Side-chain replacements in a nanobody against Mediator subunit 31

The target was fungal Mediator of RNA polymerase II transcription subunit 31: MHTEGESVATPATQTGAGEDPSRERFELELEFVQSLANPFYLHYLAQQDYFDDPCFVAYLEYLAYWRKPEYAKFVVYPHCLHYLGLLQHAEFRQSMRLLDTARALHGTQYKHWRFWREGA

The starting nanobody, numbered sequentially like the target, was: DVQLQESGGGLVQAGGSLRLSCAASGSISRLFIVGWWRQAPGKEREFVARIMLREFIRLADSVKGRFTISIDSAENTLALQMNRLKPEDTAVYYCFAMRFNEYWGQGTQVTVSS

Backbone model:
Amino acid sequence: MHTEGESVATPATQTGAGEDPSRERFELELEFVQSLANPFYLHYLAQQDYFDDPCFVAYLEYLAYWRKPEYAKFVVYPHCLHYLGLLQHAEFRQSMRLLDTARALHGTQYKHWRFWREGA
Amino acid sequence: DVQLQESGGGLVQAGGSLRLSCAASGSISRLFIVGWWRQAPGKEREFVARIMLREFIRLADSVKGRFTISIDSAENTLALQMNRLKPEDTAVYYCFAMRFNEYWGQGTQVTVSS
Repeated sequence: MHTEGESVATPATQTGAGEDPSRERFELELEFVQSLANPFYLHYLAQQDYFDDPCFVAYLEYLAYWRKPEYAKFVVYPHCLHYLGLLQHAEFRQSMRLLDTARALHGTQYKHWRFWREGA
Repeated sequence: DVQLQESGGGLVQAGGSLRLSCAASGSISRLFIVGWWRQAPGKEREFVARIMLREFIRLADSVKGRFTISIDSAENTLALQMNRLKPEDTAVYYCFAMRFNEYWGQGTQVTVSS
């Protein structure tokens, strides 16, 4: 897949047919993917019916490439990759309509962040 | 396809204001990311501001407190209000939109004289 635009801090990109992906797109998609680490943001997206938009769901499928090692190394908030994986499943997307789901994820995420930093 | 057309650029003295508009050929409110980048002569194109999913705004540190980005759904436009302009804001300003594909406007020149 090719994108057009200006460069970001990762692989060199430029506008033009057949060139590497745009750096602007890379930076924006990294930002987009990392925002998925926030369970209350996921809950908001569910409430706004984003998960009912087939185009948005297809975009989440496309963004799964960030889970590959060569892209994952740029991710600062690794829970976003775990949630991105879960978001590929309709049952998980539907469960995010419940505030209690977001609360449960938030509690688990805090424990995982604490233990990973302390004992990993 | 989305076609983007910028307007509102021009020459302004330091401390002045300009409002840029970007008209879109499709519904702008259904795009995942919309924003503004700028490029000064001899420099890389740099981020100015973007709106993610209609609501989540980020501005570059250099323009925070001076610039405001917004969507006007009734006019189907993306706007950039630029206040307290400085000579270093001189650049070509580009409208950007993204859903699956990137869409760039042709740019509008902003020149800030001291």

All structures and binding effects described here were computed, not measured.

Design 1. F32M+R50I+R54T was predicted to make binding much weaker than in the starting baseline. No reliable pose emerged. The replacements removed the CDR1 ring lying against target C55, F56 and Y59, and two CDR2 arginines: R50, paired with target E31, and R54, hydrogen-bonded to target Y50.

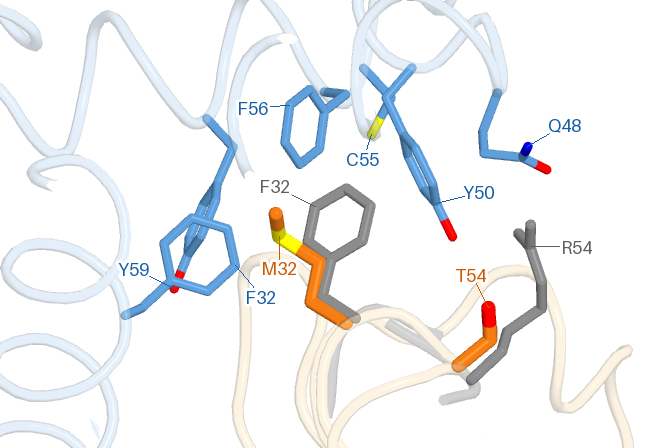
F32M and R54T on the earlier pose near target Y50, C55, F56 and Y59, with old side chains gray, new ones orange and target residues blue. Dashes in these pictures mark polar contacts in a single prediction; a bond that most other predictions lack is treated as absent in the text.

Design 2. With F96I+F100S, the binder fell far short of the baseline in predicted binding. Its placement was uncertain. In CDR3, F96 had covered target L28, and F100 target A58 and Y59; smaller side chains probably left these surfaces poorly covered.

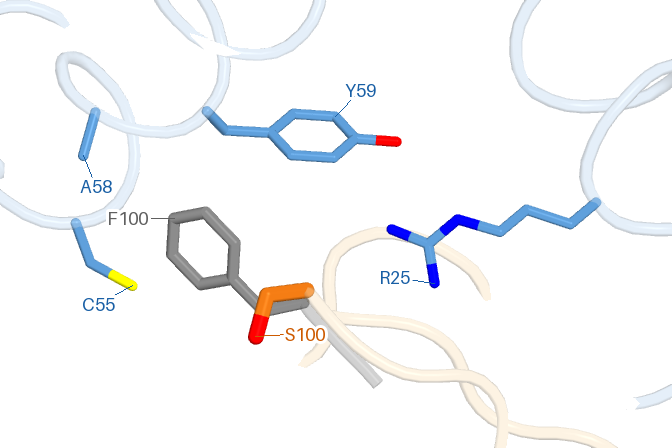
F100S on the earlier pose near target R25, A58 and Y59.

Design 3. For F56Y+R99L, predicted affinity declined sharply. In a shifted pose, binder Y56 still met target Y41 and Y44. Position 99 exchanged its salt bridge to target D53 and contact with C55 for a backbone hydrogen bond to R25, while binder F100 reached target Y62. Neither replacement could be singled out.

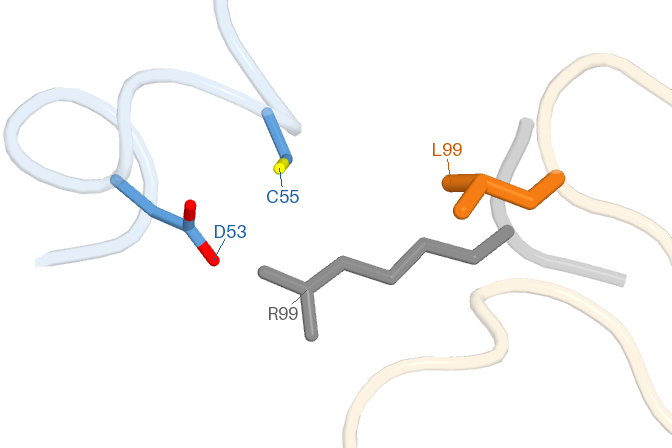
R99L near target D53 and C55.

Design 4. Introducing R99N+N101G gave tighter predicted binding, and this became the baseline. The pose shifted, N99 made the same exchange as L99, and F100 again reached target Y62. The bridge to target D53 therefore seemed dispensable. Position 101 only grazed target R25 before and after, so any benefit from glycine may have come through loop flexibility.

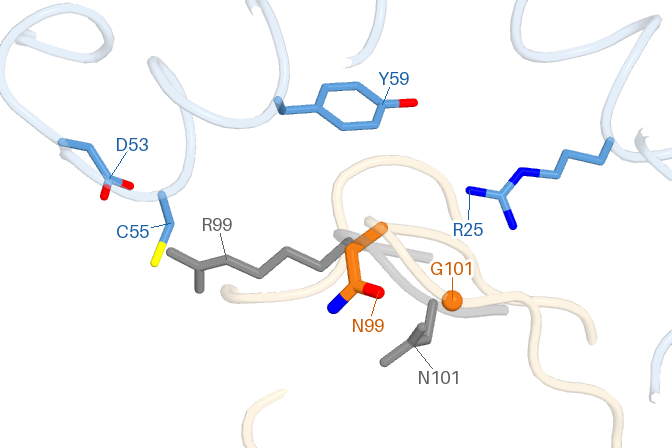
R99N and N101G near target R25, D53, C55 and Y59.

Design 5. R50W+L53V+M98K strongly destabilized the modelled complex. No dependable pose remained. Tryptophan could not retain the salt bridge to target E31, valine shortened a side chain nestled among target F32, Y50 and F56, and lysine put a charge where methionine had lain across target R25, L28 and E29.

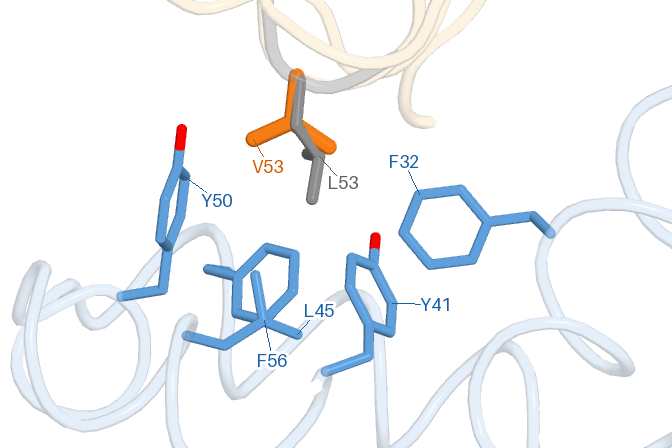
L53V on the earlier pose near target F32, Y50 and F56.

Design 6. On this prediction, I33Y+M98T+N99T would weaken binding greatly. The binder could not be placed with confidence. Tyrosine may have crowded the space I33 occupied against target L28 and F32, while threonine lacked the reach of M98. The fate of the backbone bond from position 99 to target R25 was unknown.

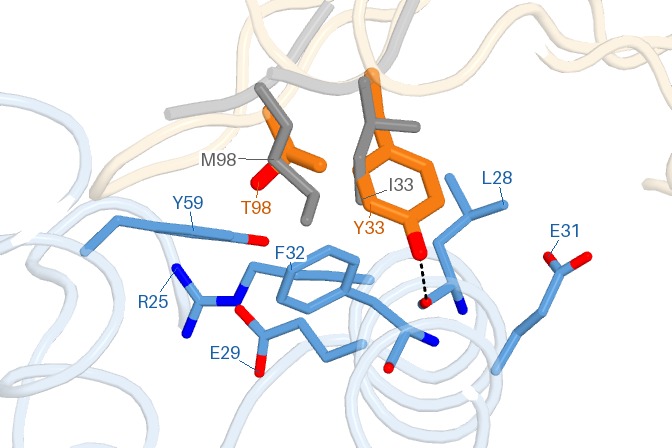
I33Y and M98T near target R25, L28, E29 and F32.

Design 7. Assessed with M98D+N99R, the binder was predicted to underperform the baseline by a wide margin. It docked differently, with D98 hydrogen-bonded to target Y41 and R99 paired with target E31. Aspartate was plausibly a poor fit for the original site beside hydrophobic L28 and acidic E29 of the target.

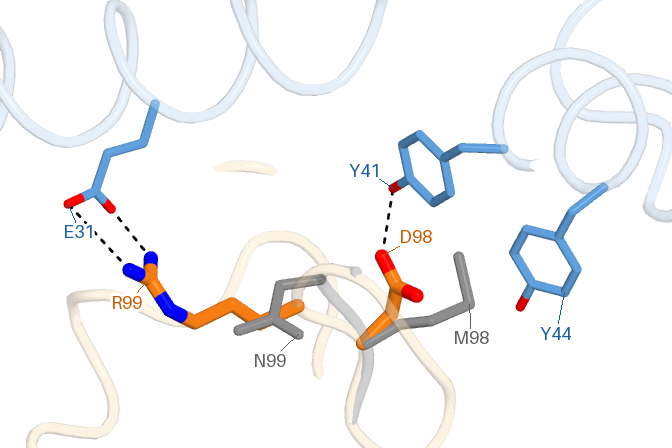
M98D and N99R near target E31, Y41 and Y44, with the old binder laid onto the new pose.

Design 8. Predicted affinity for L31Q+F32Y+E55I fell below the baseline. Position 31 made no consistent contact in either form. Binder Y32 kept target F56 and Y59 but lost C55, and I55 lay against target Y44 without the former hydrogen bond. These losses apparently outweighed new contacts from binder R45 to target E24 and binder L53 to target L45.

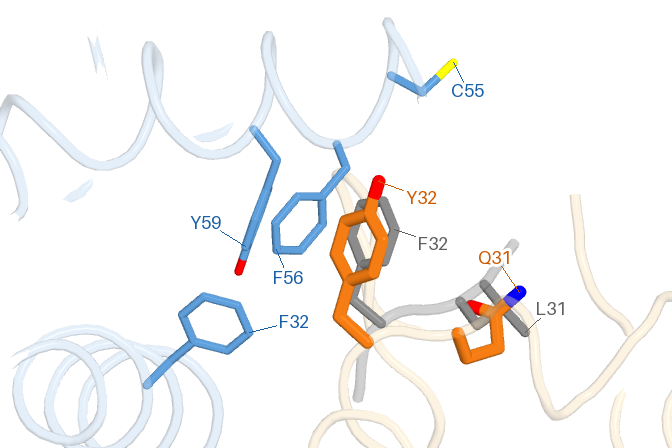
F32Y and L31Q near target C55, F56 and Y59.

Design 9. Introducing R58S+N99Q+F100A led to far looser predicted binding. No pose was convincing. Besides lengthening residue 99, the replacements removed the CDR2 salt bridge from R58 to target E31 and the ring spanning target A58, Y59 and Y62. Either loss could have been costly.

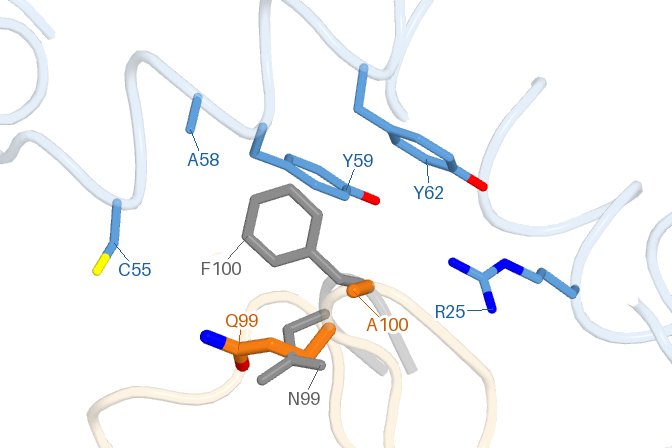
F100A and N99Q on the earlier pose near target R25, A58, Y59 and Y62.

Design 10. L53Y+R58N was computed to destabilize the complex severely. The binding position was unresolved. Tyrosine may have been too large for the aromatic pocket around L53, and neutral asparagine could not replace the charge of R58 at target E31.

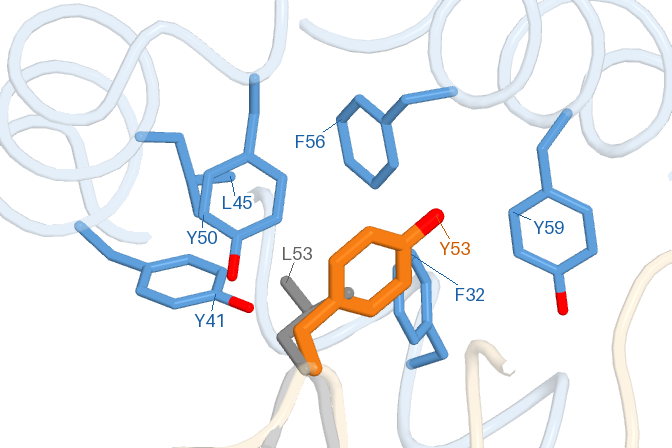
L53Y on the earlier pose near target F32, Y50 and F56.

Design 11. R58K+E102S was expected to make binding weaker. The pose shifted, and K58 scarcely reached target E31, suggesting that charge alone could not substitute for arginine's longer, forked side chain. In CDR3, S102 removed a negative charge near target E24 and hydrogen-bonded to target R25 instead of S22.

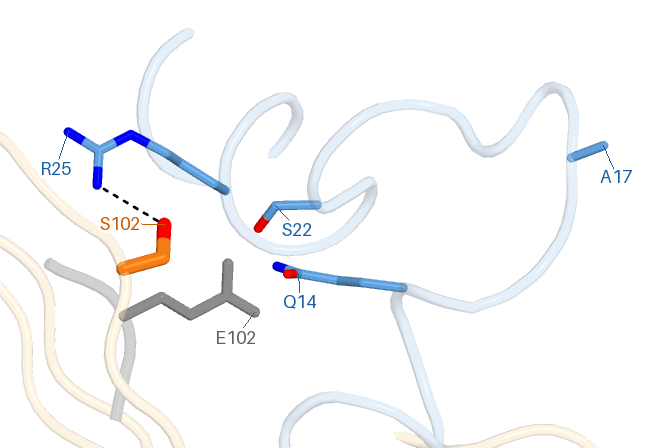
E102S near target S22 and R25.

Design 12. The binder carrying M52L+G101Y performed far below the baseline in the prediction. In CDR2, L52 kept target F32 but lost E31, and Y101 only brushed target R25, as glycine had. Binder E102 also left the vicinity of target E24. These modest changes did not explain so large a decline.

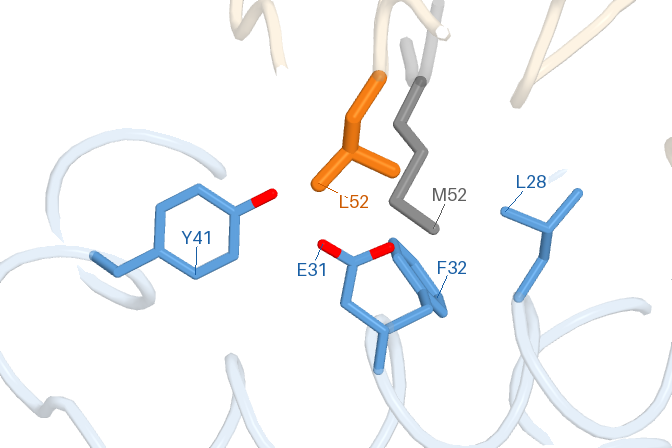
M52L near target E31 and F32.

Design 13. For L31Q+N99R+E102L, predicted affinity improved, and this became the baseline. L102 rested against target E24 and R25, giving up a hydrogen bond to S22 but probably relieving repulsion from E24. The restored R99 touched target C55 instead of bonding to R25, and Q31 had no lasting contact. Binder W37 lost target L28, and binder M52 lost target E31. The gain could not be assigned to one replacement.

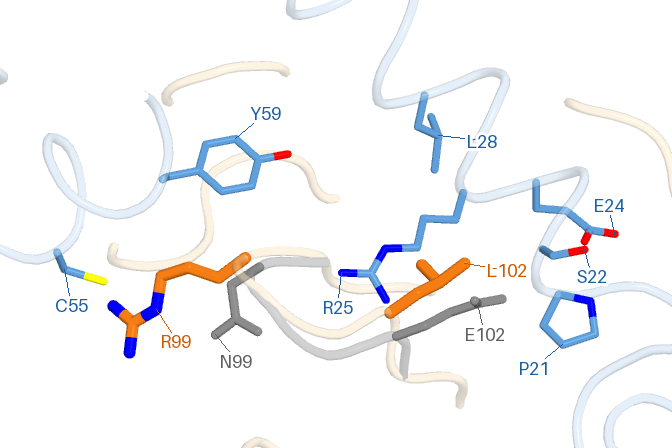
E102L and N99R near target S22, E24, R25 and C55.

Design 14. With F32W+I33P+F56Y introduced, modelled binding was much looser. In a shifted pose, W32 added target F32 and a backbone hydrogen bond to Y59, and binder R30 paired with target D53. However, P33 retained little of isoleucine's packing, binder E55 and Y56 no longer lay against target Y44, and F100 lost its backbone bond to target R25. The gains apparently did not compensate.

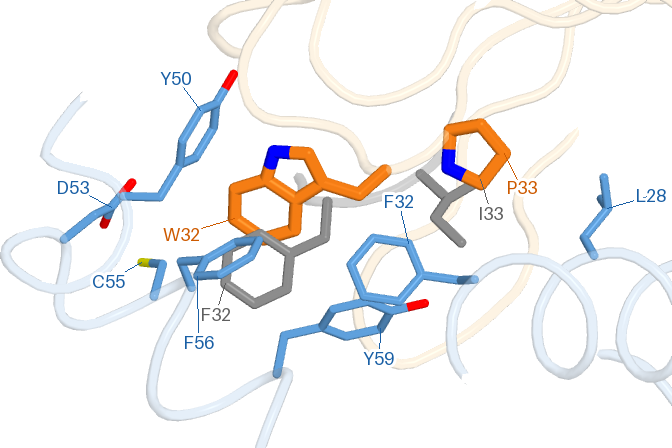
F32W and I33P near target L28, F32, C55, F56 and Y59.

Design 15. F32L+M52L left the predicted complex far less stable. The pose shifted as L32 traded target C55 for F32 and Y50, and L52 added target Y41. Binder L53 moved from target F32 and F56 toward Y44, and binder I33 also lost target F32, suggesting disrupted packing in the aromatic pocket.

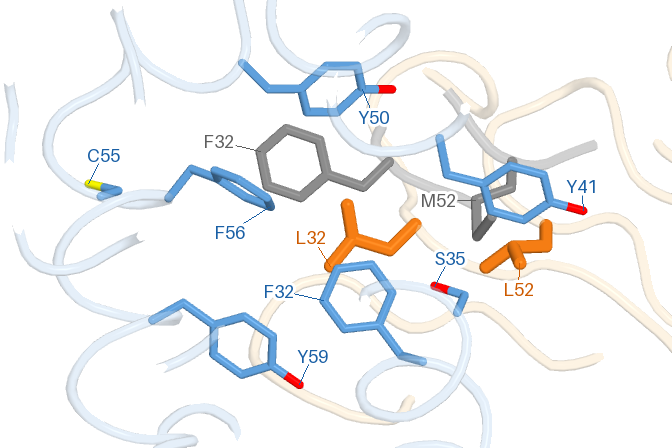
F32L and M52L near target F32, Y41, Y50, C55, F56 and Y59.

Design 16. On this prediction, F56L+F96Y would weaken binding. Y96 still covered target L28, but L56 kept only target Y41, perhaps because reaching Y44 as well required a broader side chain. As the pose shifted, binder L102 and W104 lost target E24, although W104 gained target P21 and binder L53 gained target L45.

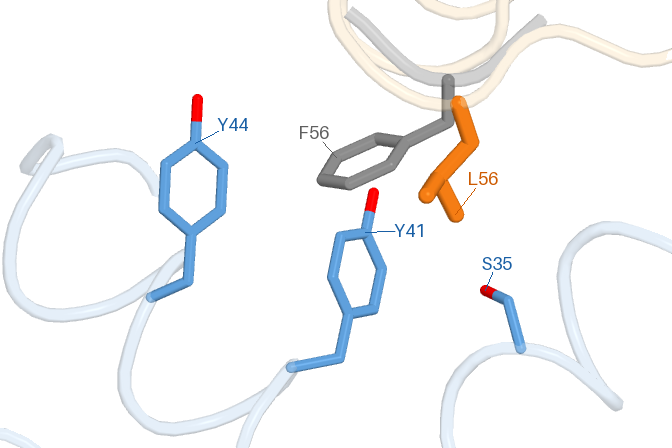
F56L near target Y41 and Y44.

Design 17. Assessed with M98S+L102E, the binder trailed the baseline badly in predicted affinity. It adopted a different pose, with E102 hydrogen-bonded to target Y44 and S98 hardly engaged. Removing methionine from target L28 and E29 while returning an acid beside E24 probably disfavored the original site.

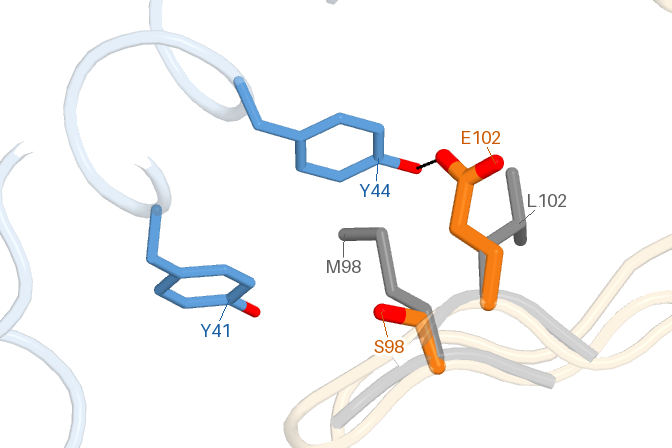
L102E and M98S near target Y41 and Y44, with the old binder laid onto the new pose.

Design 18. Predicted affinity for F32L+M52F+M98D dropped steeply. No trustworthy pose was found. The replacements removed the ring facing target C55, F56 and Y59, added bulk against target F32, and again placed an acid near target E29.

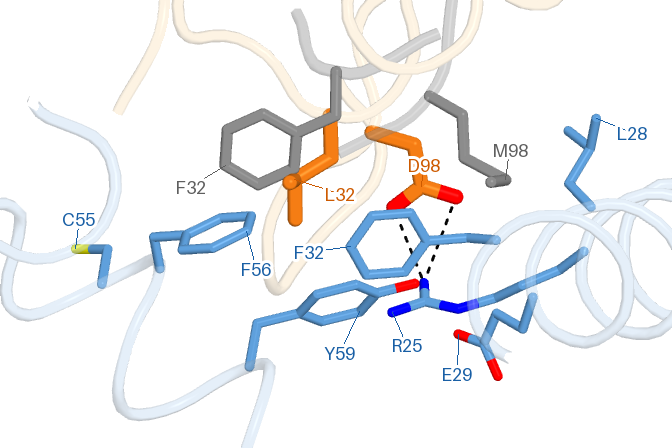
F32L and M98D near target L28, E29, C55, F56 and Y59.

Design 13 was the best overall. It differed from the start by L31Q+N101G+E102L, had a confidently modelled interface and was predicted to bind far better: DVQLQESGGGLVQAGGSLRLSCAASGSISRQFIVGWWRQAPGKEREFVARIMLREFIRLADSVKGRFTISIDSAENTLALQMNRLKPEDTAVYYCFAMRFGLYWGQGTQVTVSS

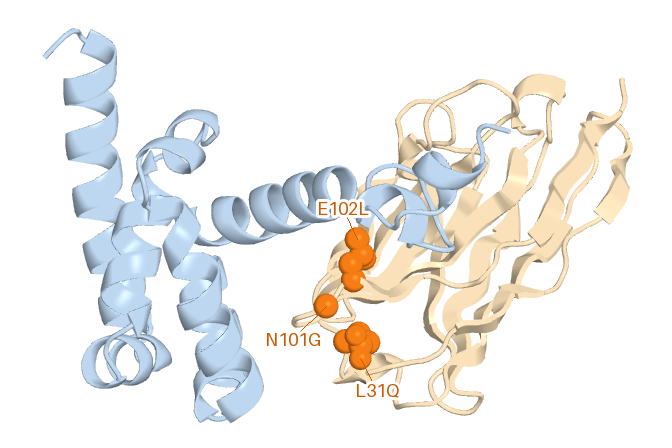
The final complex, with the target pale blue, the binder pale orange and side chains differing from the start as orange spheres.

The predictions favored close hydrophobic coverage of this helical target, although combined replacements left individual preferences inferred. Binder phenylalanines suited position 32 against target C55, F56 and Y59, position 56 against target Y41 and Y44, and position 100 against target A58, Y59 and Y62. Binder L53 fitted among target F32, Y50 and F56, while binder I33, M52, F96 and M98 covered target L28 and F32 between them.

The favored polar contacts were salt bridges from binder R50 and R58 to target E31, and hydrogen bonds from binder R54 and E55 to target Y50 and Y44, respectively. In CDR3, the predictions favored glycine at 101 and leucine at 102, beside target E24 and R25, and accepted arginine or asparagine at 99. They disfavored designs that put polar or charged residues at 98, shrank F100, replaced R58, or reshaped the hydrophobic side chains at 32, 33, 52, 53 and 56.